# Side-chain replacements in a minibinder against a Cellvibrio Hpt domain

The target was an Hpt domain-containing protein from Cellvibrio polysaccharolyticus, and the starting design was a helical minibinder of 75 residues.

Target sequence: MEMAMTLKSIMSGAKPTTAKKRSTMSVNTLDREVLTSLRLIMEEDFAALLNAWWQDAGEKMAQLHEAVRNDDHDAVRRTAHSLKGSGSNLGLLALNAVCQEIESTATSMNLASEATGHMLVNLQQSINASAQALQEETGVILIGANFSG

Starting design: MSSKKEKEAEKILKKLFEALSKKLSPSEKKYVDLLYDKFEEIAENKGSDEKILELALILIKIFLFILDDPDPDDD

Backbone model:
């Protein structure tokens, strides 16, 4: 708590690498300015960073299926929260919106319902679309991200 | 002035990393380790102040997000 206040004071004095706001907003799938800045900072490690995200997203998807099987609402909420956080760091705007919806409704959902099944499919589709958008925008190959199906 | 803030950020991030990295899954830790290792590399090599501060902001946002987890029952 005290540390968080100290960090905010430091952040208020820092000038972030300014993401230029364009006259027409980019597609809401990606924040390209976040990605451009991250690529410049990470240099040769940028591809590893994106692949670490891709691997984590797959693991989170498996965790969500397990949470649904176990009727574990808190695990659904926590996993969605975590996936939202990692997506935000890469500027995955569309994925964030899907994760926010899941996180906010997790405690009230009937996890045995057909609607929950549709939610899981929709989330998987959003993760895949995010991976495709990352590859198209950055040229980085995400290992195992084949969209043949 | 900015160097003083950078040294303070390094101290805070090290404490946060040590305290919070144990709460990360292996895949999450791999992602965060890549960012943190890059931060230390740039800071040790007297890299651009802008890169150091920007990466510190990214890491701080990650850690603040972890602390903002609304799980009142279990950490």
């Amino acid at each position: 708590m005290e540390m968080a206040m100290t960090l905010k004071s430091i952040m208020s004095g820092a000038k972030p690498t300014t993401a230029k706001k364009r006259s027409t907003m980019s597609v809401n799938t990606l924040d390209r300015e976040v990605l451009t800045s991250l690529r410049l900072i990470m240099e040769e490690d940028f591809a590893a960073l994106l692949n670490a995200w891709w691997q984590d997203a797959g693991e989170k998807m498996a965790q969500l299926h397990e949470a649904v099987r176990n009727d574990d609402h808190d695990a659904v909420r926590r996993t969605a929260h975590s996936l939202k956080g990692s997506g935000s760091n890469l500027g995955l705007l569309a994925l964030n919106a899907v994760c926010q919806e899941i996180e906010s409704t997790a405690t009230s959902m009937n996890l045995a319902s057909e609607a929950t099944g549709h939610m899981l499919v929709n989330l998987q589709q959003s993760i895949n679309a995010s991976a495709q958008a990352l590859q198209e925008e950055t040229g980085v190959i995400l290992i195992g991200a084949n969209f043949s199906g | 002035m900015s160097s003083k803030k950078e040294k303070e950020a390094e101290k805070i991030l090290k404490k946060l990393f040590e305290a919070l990295s144990k709460k990360l899954s292996p895949s999450e830790k791999k992602y965060v380790d890549l960012l943190y290792d890059k931060f230390e590399e740039i800071a040790e090599n007297k890299g651009s102040d802008e890169k150091i501060l920007e990466l510190a902001l990214i890491l701080i946002k990650i850690f603040l997000f972890i602390l903002d987890d609304p799980d009142p029952d279990d950490d």

Every structure and outcome below came from prediction, so the effects on binding are plausible estimates that no experiment has checked.

Binder helix 2 laid Y31, L34 and L35 around target L49, with polar contacts on either side: S27 and E28 near target D56 and K60, and K38 near target E44 and D45. Helix 3 ran past target I41, N89 and H81, and the acidic tail reached target R77. Helices 1 and 3 also met the target's N-terminal segment.

Each step made replacements in the binder's best sequence so far, called the parent sequence.

## 1. L35->I and P70->G

L35 lay against target M42 and L49, while P70 in the tail grazed target R77. The modelled interaction got weaker, and the parent sequence stayed.

I35 kept only L49, and the backbone of G70 hydrogen-bonded to R77. The pose shifted, taking binder Y31 off target N89 and L90. Either isoleucine's branching near the backbone or glycine's flexibility may have unsettled the fit.

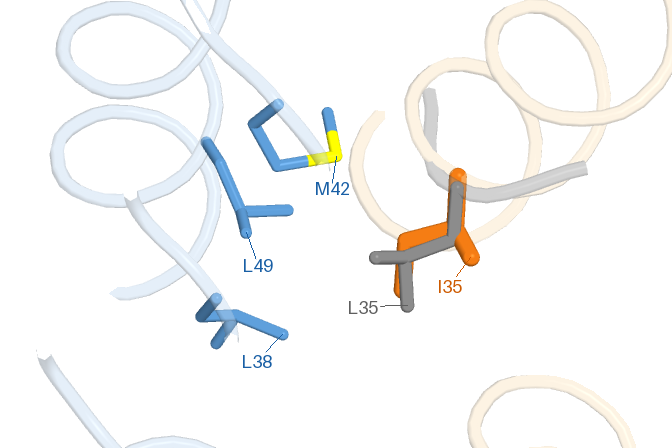
L35->I beside target L38, M42 and L49, with the old side chain gray, the new one orange and target residues blue. Here and below, any dashes link polar atoms that lie close in one sampled model; the discussion ignores those that don't recur across predictions.

## 2. A9->F and F65->K

A9 had no lasting contact with the target. F65 rested on target H81, K84 and G85, with a backbone hydrogen bond to H81. The pair was predicted to be very harmful and was dropped.

Neither new residue held a contact. Glycine leaves an exposed patch of helix that a flat ring can cover, and lysine probably suited it poorly, especially beside target K84. The bulk of F9 may also have disturbed the binder's fold.

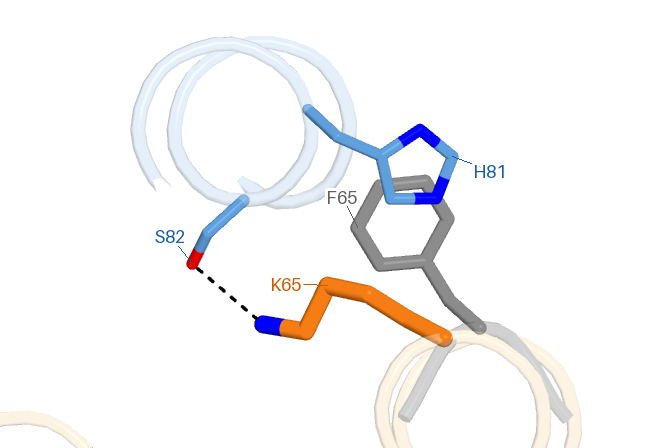
F65->K near target H81 and S82, with the old binder laid onto the new pose.

## 3. F65->Y and P70->A

These replacements changed the ring beside target H81 and the proline at the edge of target R77. The modelled interface deteriorated sharply, so neither was kept.

Y65 still covered K84 and G85 but left H81, A70 made no stable contact, and binder D69 lost its salt bridge to R77. This end of the interface apparently loosened, whether through the added hydroxyl or the loss of proline's rigidity.

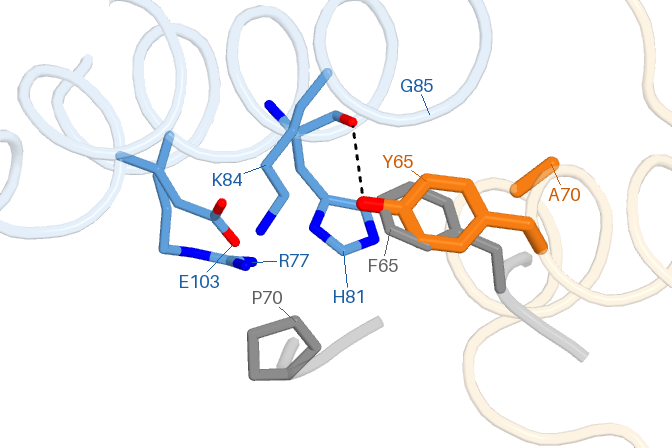
F65->Y and P70->A with target R77, H81, K84, G85 and E103.

## 4. Y31->W and L35->A

Y31 nestled among target L49, A52, W53, N89 and L90, next to L35 on target M42 and L49. The variant badly underperformed in silico and was discarded.

It could not be placed on the target with confidence. Tryptophan may have crowded the pocket, while alanine would have left nonpolar surface uncovered.

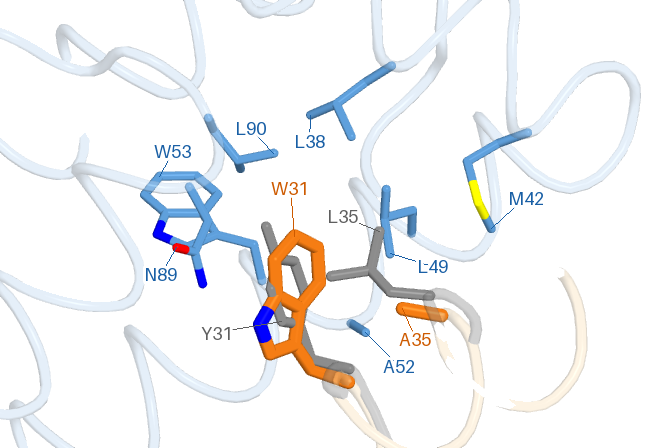
Y31->W and L35->A among target L38, M42, L49, A52, W53, N89 and L90.

## 5. K51->Q and L55->I

K51 formed a salt bridge with target E43, and L55 leaned on target I41. The result was expected to be a weaker binder, leaving the parent sequence in place.

I55 still met I41, but the neutral Q51 found no regular partner. Farther away, binder F65 left target H81 and the bridge from binder D69 to target R77 broke. Removing a positive charge beside an acidic loop was a plausible cost, though not separable from the change in shape at 55.

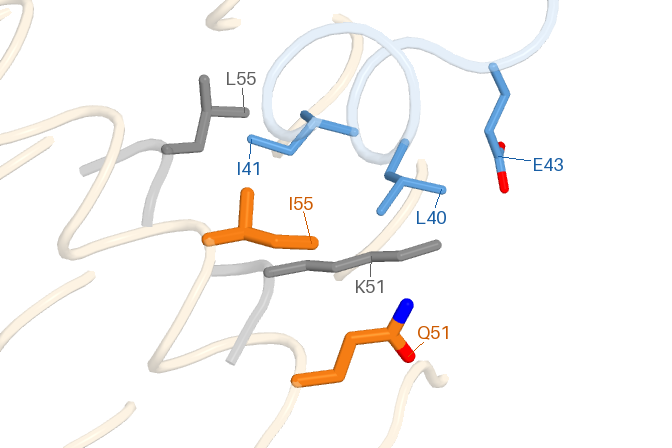
L55->I and K51->Q beside target L40, I41 and E43.

## 6. L64->K and D69->Q

L64 only brushed target A4, whereas D69 paired with target R77 and lay against H81. The modelled interaction weakened, and both replacements were set aside.

Q69 stayed on H81 but had no charge for a salt bridge, and K64 held no contact. The lost pairing with R77 seemed the simplest explanation.

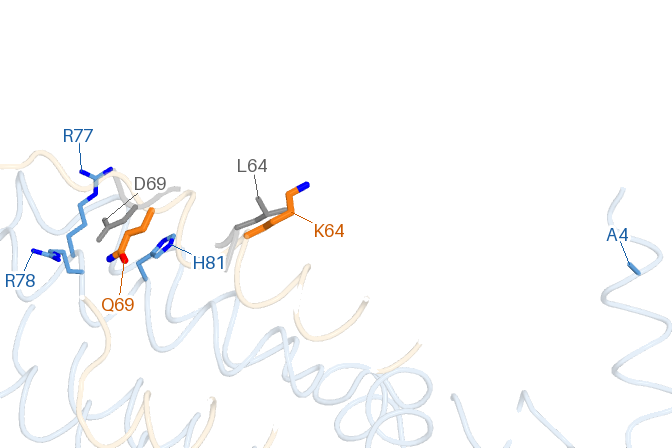
D69->Q and L64->K with target A4, R77, R78 and H81.

## 7. L34->M and P70->V

L34 covered target A48 and L49, and P70 sat lightly against target R77. This combination was predicted to do considerable harm and was not retained.

No reliable binding geometry emerged, so contacts could not explain the result. Methionine's longer reach and a less constrained tail were both possible causes.

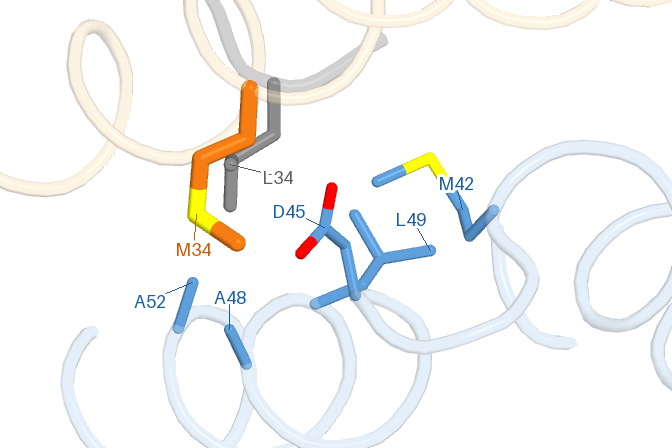
L34->M near target M42, D45, A48, L49 and A52.

## 8. S25->Y and L35->I

S25, in the loop before helix 2, skimmed target D56 and K60, while L35 touched target M42 and L49. The modelled interface became much poorer, and the parent sequence stood.

Y25 reached target K60 and S82 and hydrogen-bonded to R78, while I35 again kept only L49. However, binder Y31 lost target A52 and W53. New contacts at the rim apparently could not make up for a disturbed center.

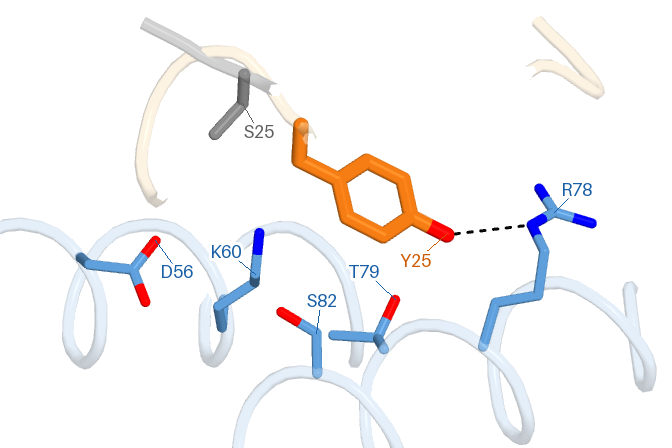
S25->Y with target D56, K60, R78, T79 and S82.

## 9. S27->R and L64->I

S27 hydrogen-bonded to target D56 and E59, and L64 had only a glancing contact with target A4. In silico, the variant underperformed by a wide margin and was rejected.

R27 made a salt bridge with E59 and a hydrogen bond to target Q55, while I64 held no contact. These favorable-looking interactions did not explain the outcome. Serine's short, direct bond to D56, now missing, may have mattered more than complementary charge.

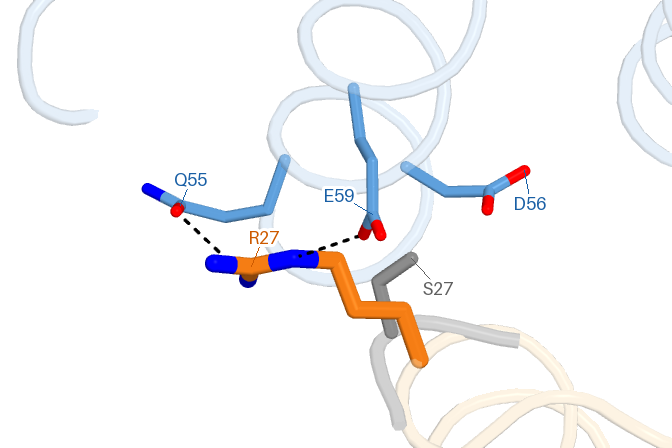
S27->R beside target Q55, D56 and E59.

## 10. Y31->L and L34->W

Y31 occupied the pocket by target W53, and L34 lay one helical turn away on target A48 and L49. A far weaker binder was predicted, so the parent sequence remained.

The complex had no dependable pose. Leucine may have underfilled the pocket, and tryptophan may have been too large for the neighboring surface.

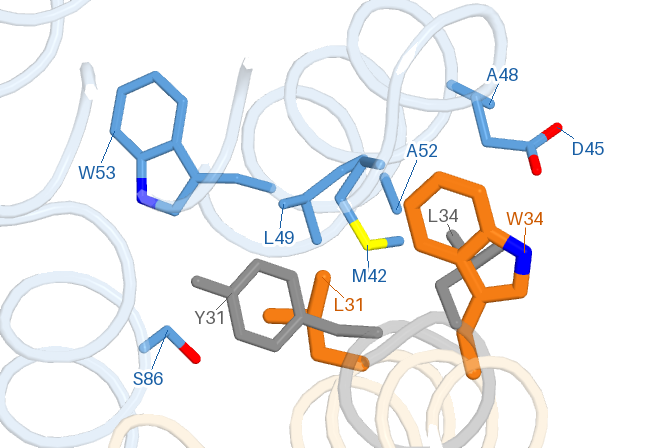
Y31->L and L34->W among target M42, D45, A48, L49, A52, W53 and S86.

## 11. K30->W and L35->V

K30 rested against target A52, and L35 bridged target M42 and L49. The modelled interaction got much weaker, and the pair was abandoned.

Again the placement was uncertain. Every variant that replaced L35 had fared poorly, suggesting that leucine's length and shape mattered, although another replacement always came with it.

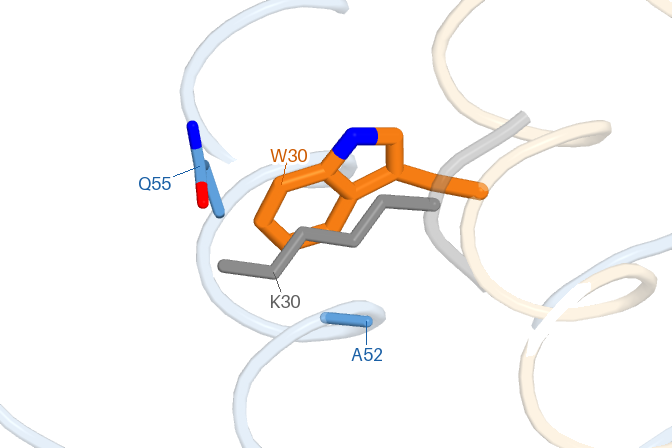
K30->W beside target A52 and Q55.

## 12. K15->Q and S25->D

K15 had no regular target partner, and S25 lay at the fringe of target D56 and K60. The replacements were predicted to be harmless but offered no clear gain, and neither was adopted.

D25 formed a salt bridge with K60 and a hydrogen bond to target Q63, but also sat near the like-charged D56. Attraction and repulsion may have cancelled. Q15 remained off the interface.

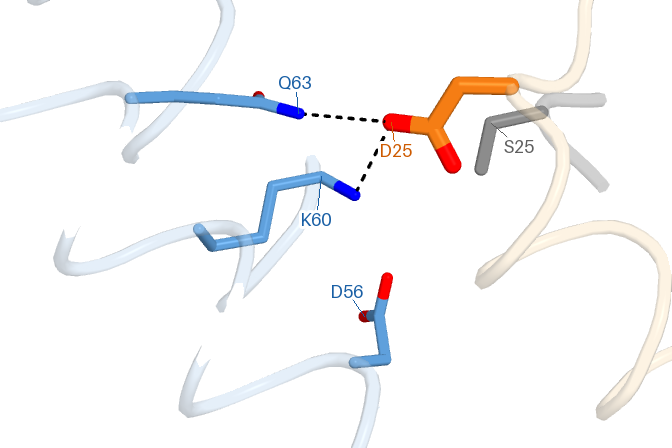
S25->D with target D56, K60 and Q63.

## 13. I58->W and P70->W

I58 made faint contact with target L38 and I41, as P70 did with target R77. The modelled interface deteriorated, and the parent sequence was kept.

W58 merely grazed target N89, and W70 found no partner. The pose moved, and binder Y31 lost target N89 and L90. The large rings seemed to displace the binder without adding useful packing.

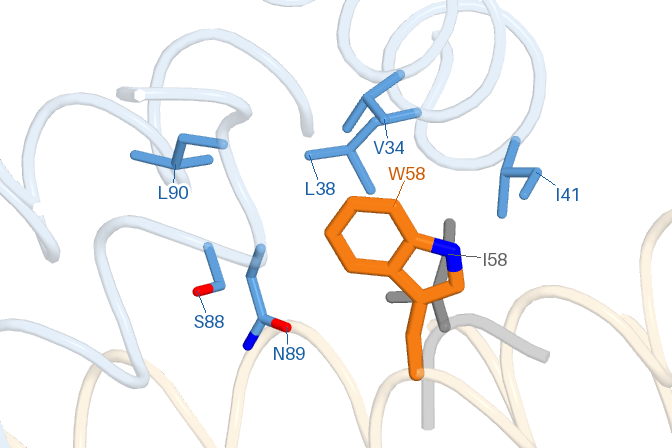
I58->W near target V34, L38, I41, S88, N89 and L90.

## 14. K38->R and I42->L

K38 formed salt bridges with target E44 and D45, lay along M42 and hydrogen-bonded to its backbone. Binder I42 just reached target I41. The modelled interaction got stronger, and this variant became the parent sequence.

R38 paired with target E43 instead, hydrogen-bonded to the backbone of I41 and lay across I41 and M42. Arginine's broad charged group may have suited this helix end, where backbone carbonyls and acidic side chains cluster. L42 remained marginal, but its contribution was not tested separately.

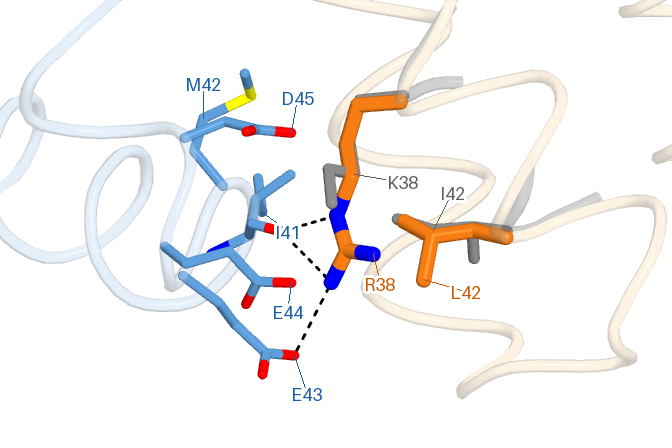
K38->R and I42->L with target I41, M42, E43, E44 and D45.

## 15. S2->E and I62->Y

S2 made no lasting target contact, and I62 touched target N89. The variant outperformed the parent sequence in silico and took its place.

Y62 spread over target G85, S86 and N89, while E2 stayed away from the interface. Binder Y31 gained target S86 and now hydrogen-bonded to N89, although binder L35 lost target M42. A ring covering the small residues G85 and S86 was the likelier source of the gain, without ruling out an indirect effect of E2.

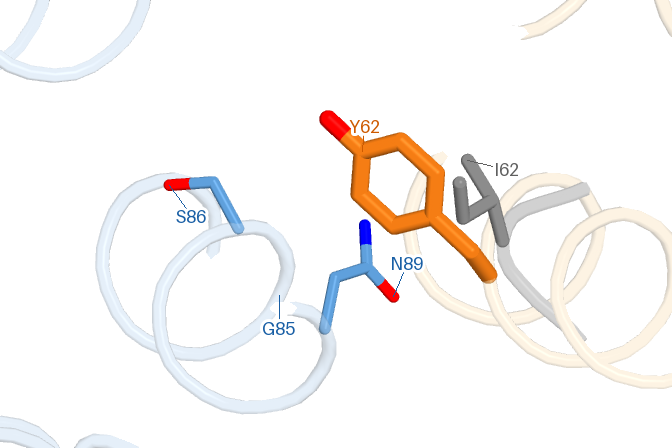
I62->Y beside target G85, S86 and N89.

## 16. L34->V and F65->Y

L34 sat on target A48 and L49, and F65 on target H81, K84 and G85. The modelled interaction was essentially unchanged, so the parent sequence from step 15 stayed.

V34 preserved leucine's contacts. Y65 added hydrogen bonding to H81 but no longer lay against K84. Tyrosine was therefore tolerable here, suggesting that the decline in step 3 involved P70->A or the earlier sequence context.

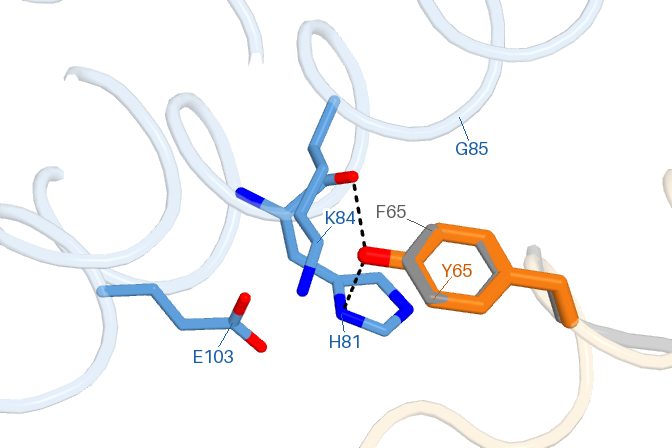
F65->Y with target H81, K84, G85 and E103.

## 17. Y31->F and D73->S

Y31 contacted target L49, A52, W53 and S86 and hydrogen-bonded to N89. D73 in the tail had no steady partner. The pair was predicted to be harmful and was not carried forward.

F31 stayed in the pocket, exchanging S86 for L90, but could not form the hydrogen bond. S73 remained free. The missing hydroxyl, or less negative charge in the tail, may have contributed.

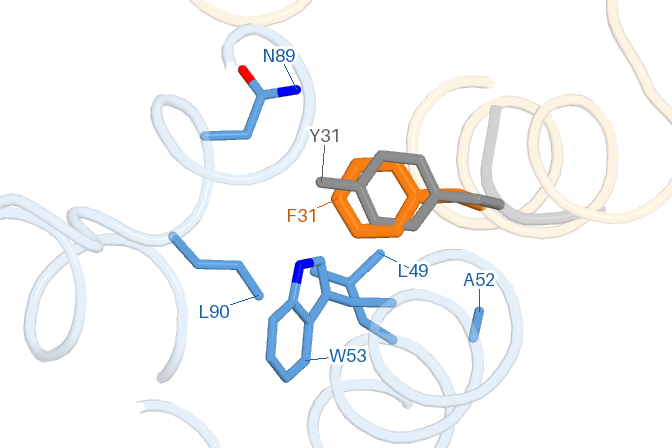
Y31->F among target L49, A52, W53, N89 and L90, with the old binder laid onto the new pose.

## 18. Y31->F and I66->L

The same replacement of Y31, which bonded to target N89, came with one at I66, which skirted target H81, S82 and G85. This variant performed about as well as the parent sequence in silico and did not displace it.

F31 retained target S86 and added L90, while L66 stayed peripheral. The hydroxyl thus appeared dispensable in this setting, perhaps because the packing compensated.

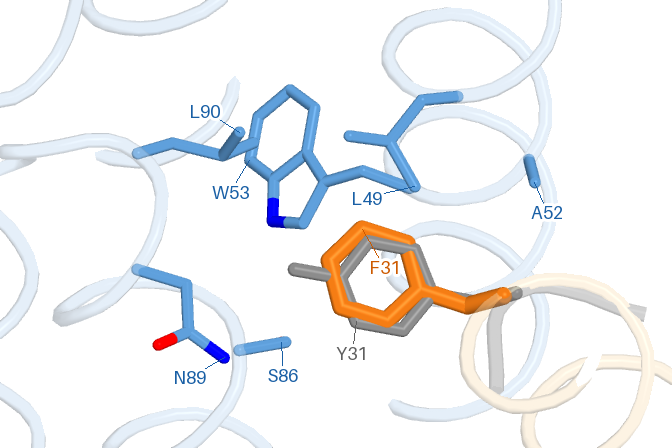
Y31->F with target L49, A52, W53, S86, N89 and L90.

## 19. K15->A and Y31->F

K15 lay outside the interface, and Y31 sat in its pocket between target W53 and N89. The variant was expected to be a weaker binder, and the parent sequence was retained.

A15 brushed target M3. As in step 17, F31 lost both the hydrogen bond and target S86, and binder S27 lost its packing against target E59. Phenylalanine seemed able to fill the pocket but to hold the surrounding contacts less consistently.

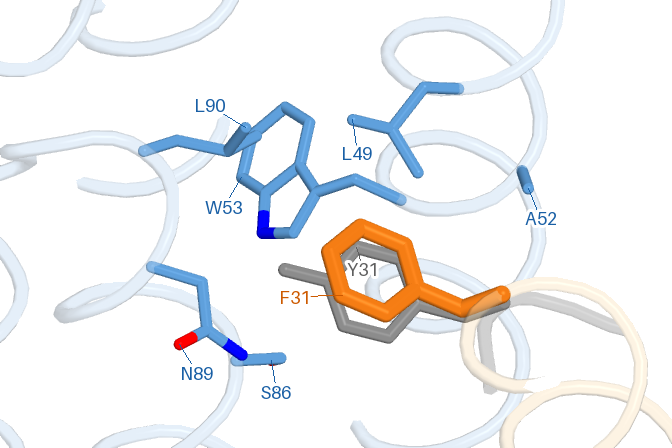
Y31->F near target L49, A52, W53, S86, N89 and L90, with the old binder laid onto the new pose.

## What the predictions favored

The best design came from step 15 and carried S2->E, K38->R, I42->L and I62->Y. It was expected to be a much stronger binder than the starting design, and its interface was modelled with confidence.

Final design: MESKKEKEAEKILKKLFEALSKKLSPSEKKYVDLLYDRFEELAENKGSDEKILELALILIKYFLFILDDPDPDDD

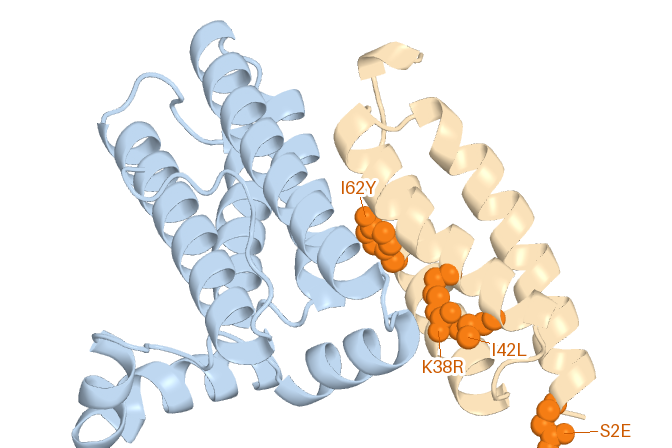
The final complex, with the target pale blue, the binder pale orange and side chains that differ from the start as orange spheres.

Because replacements came in pairs, preferences at single positions remained inferences. At the center, the predictions favored tyrosine at binder position 31, against target L49, A52 and W53 and bonded to N89. Beside it they favored leucine at 35 and a compact aliphatic residue, leucine or valine, at 34. The patch around target G85 suited aromatic rings, with tyrosine at 62 and phenylalanine or tyrosine at 65.

Around the rim, the favored pattern put R38 and K51 against target E43, D69 against target R77, and the small S27 against target D56 and E59. Proline was the safest choice at 70, since every variant replacing it underperformed.

The predictions argued against tryptophan at 30, 31, 34 or 58, against shortening or rebranching L35, and against removing the ring at 65 or the charges at 51 and 69. Large side chains at 25 or 27 also appeared best avoided, even when they offered new hydrogen bonds or a salt bridge.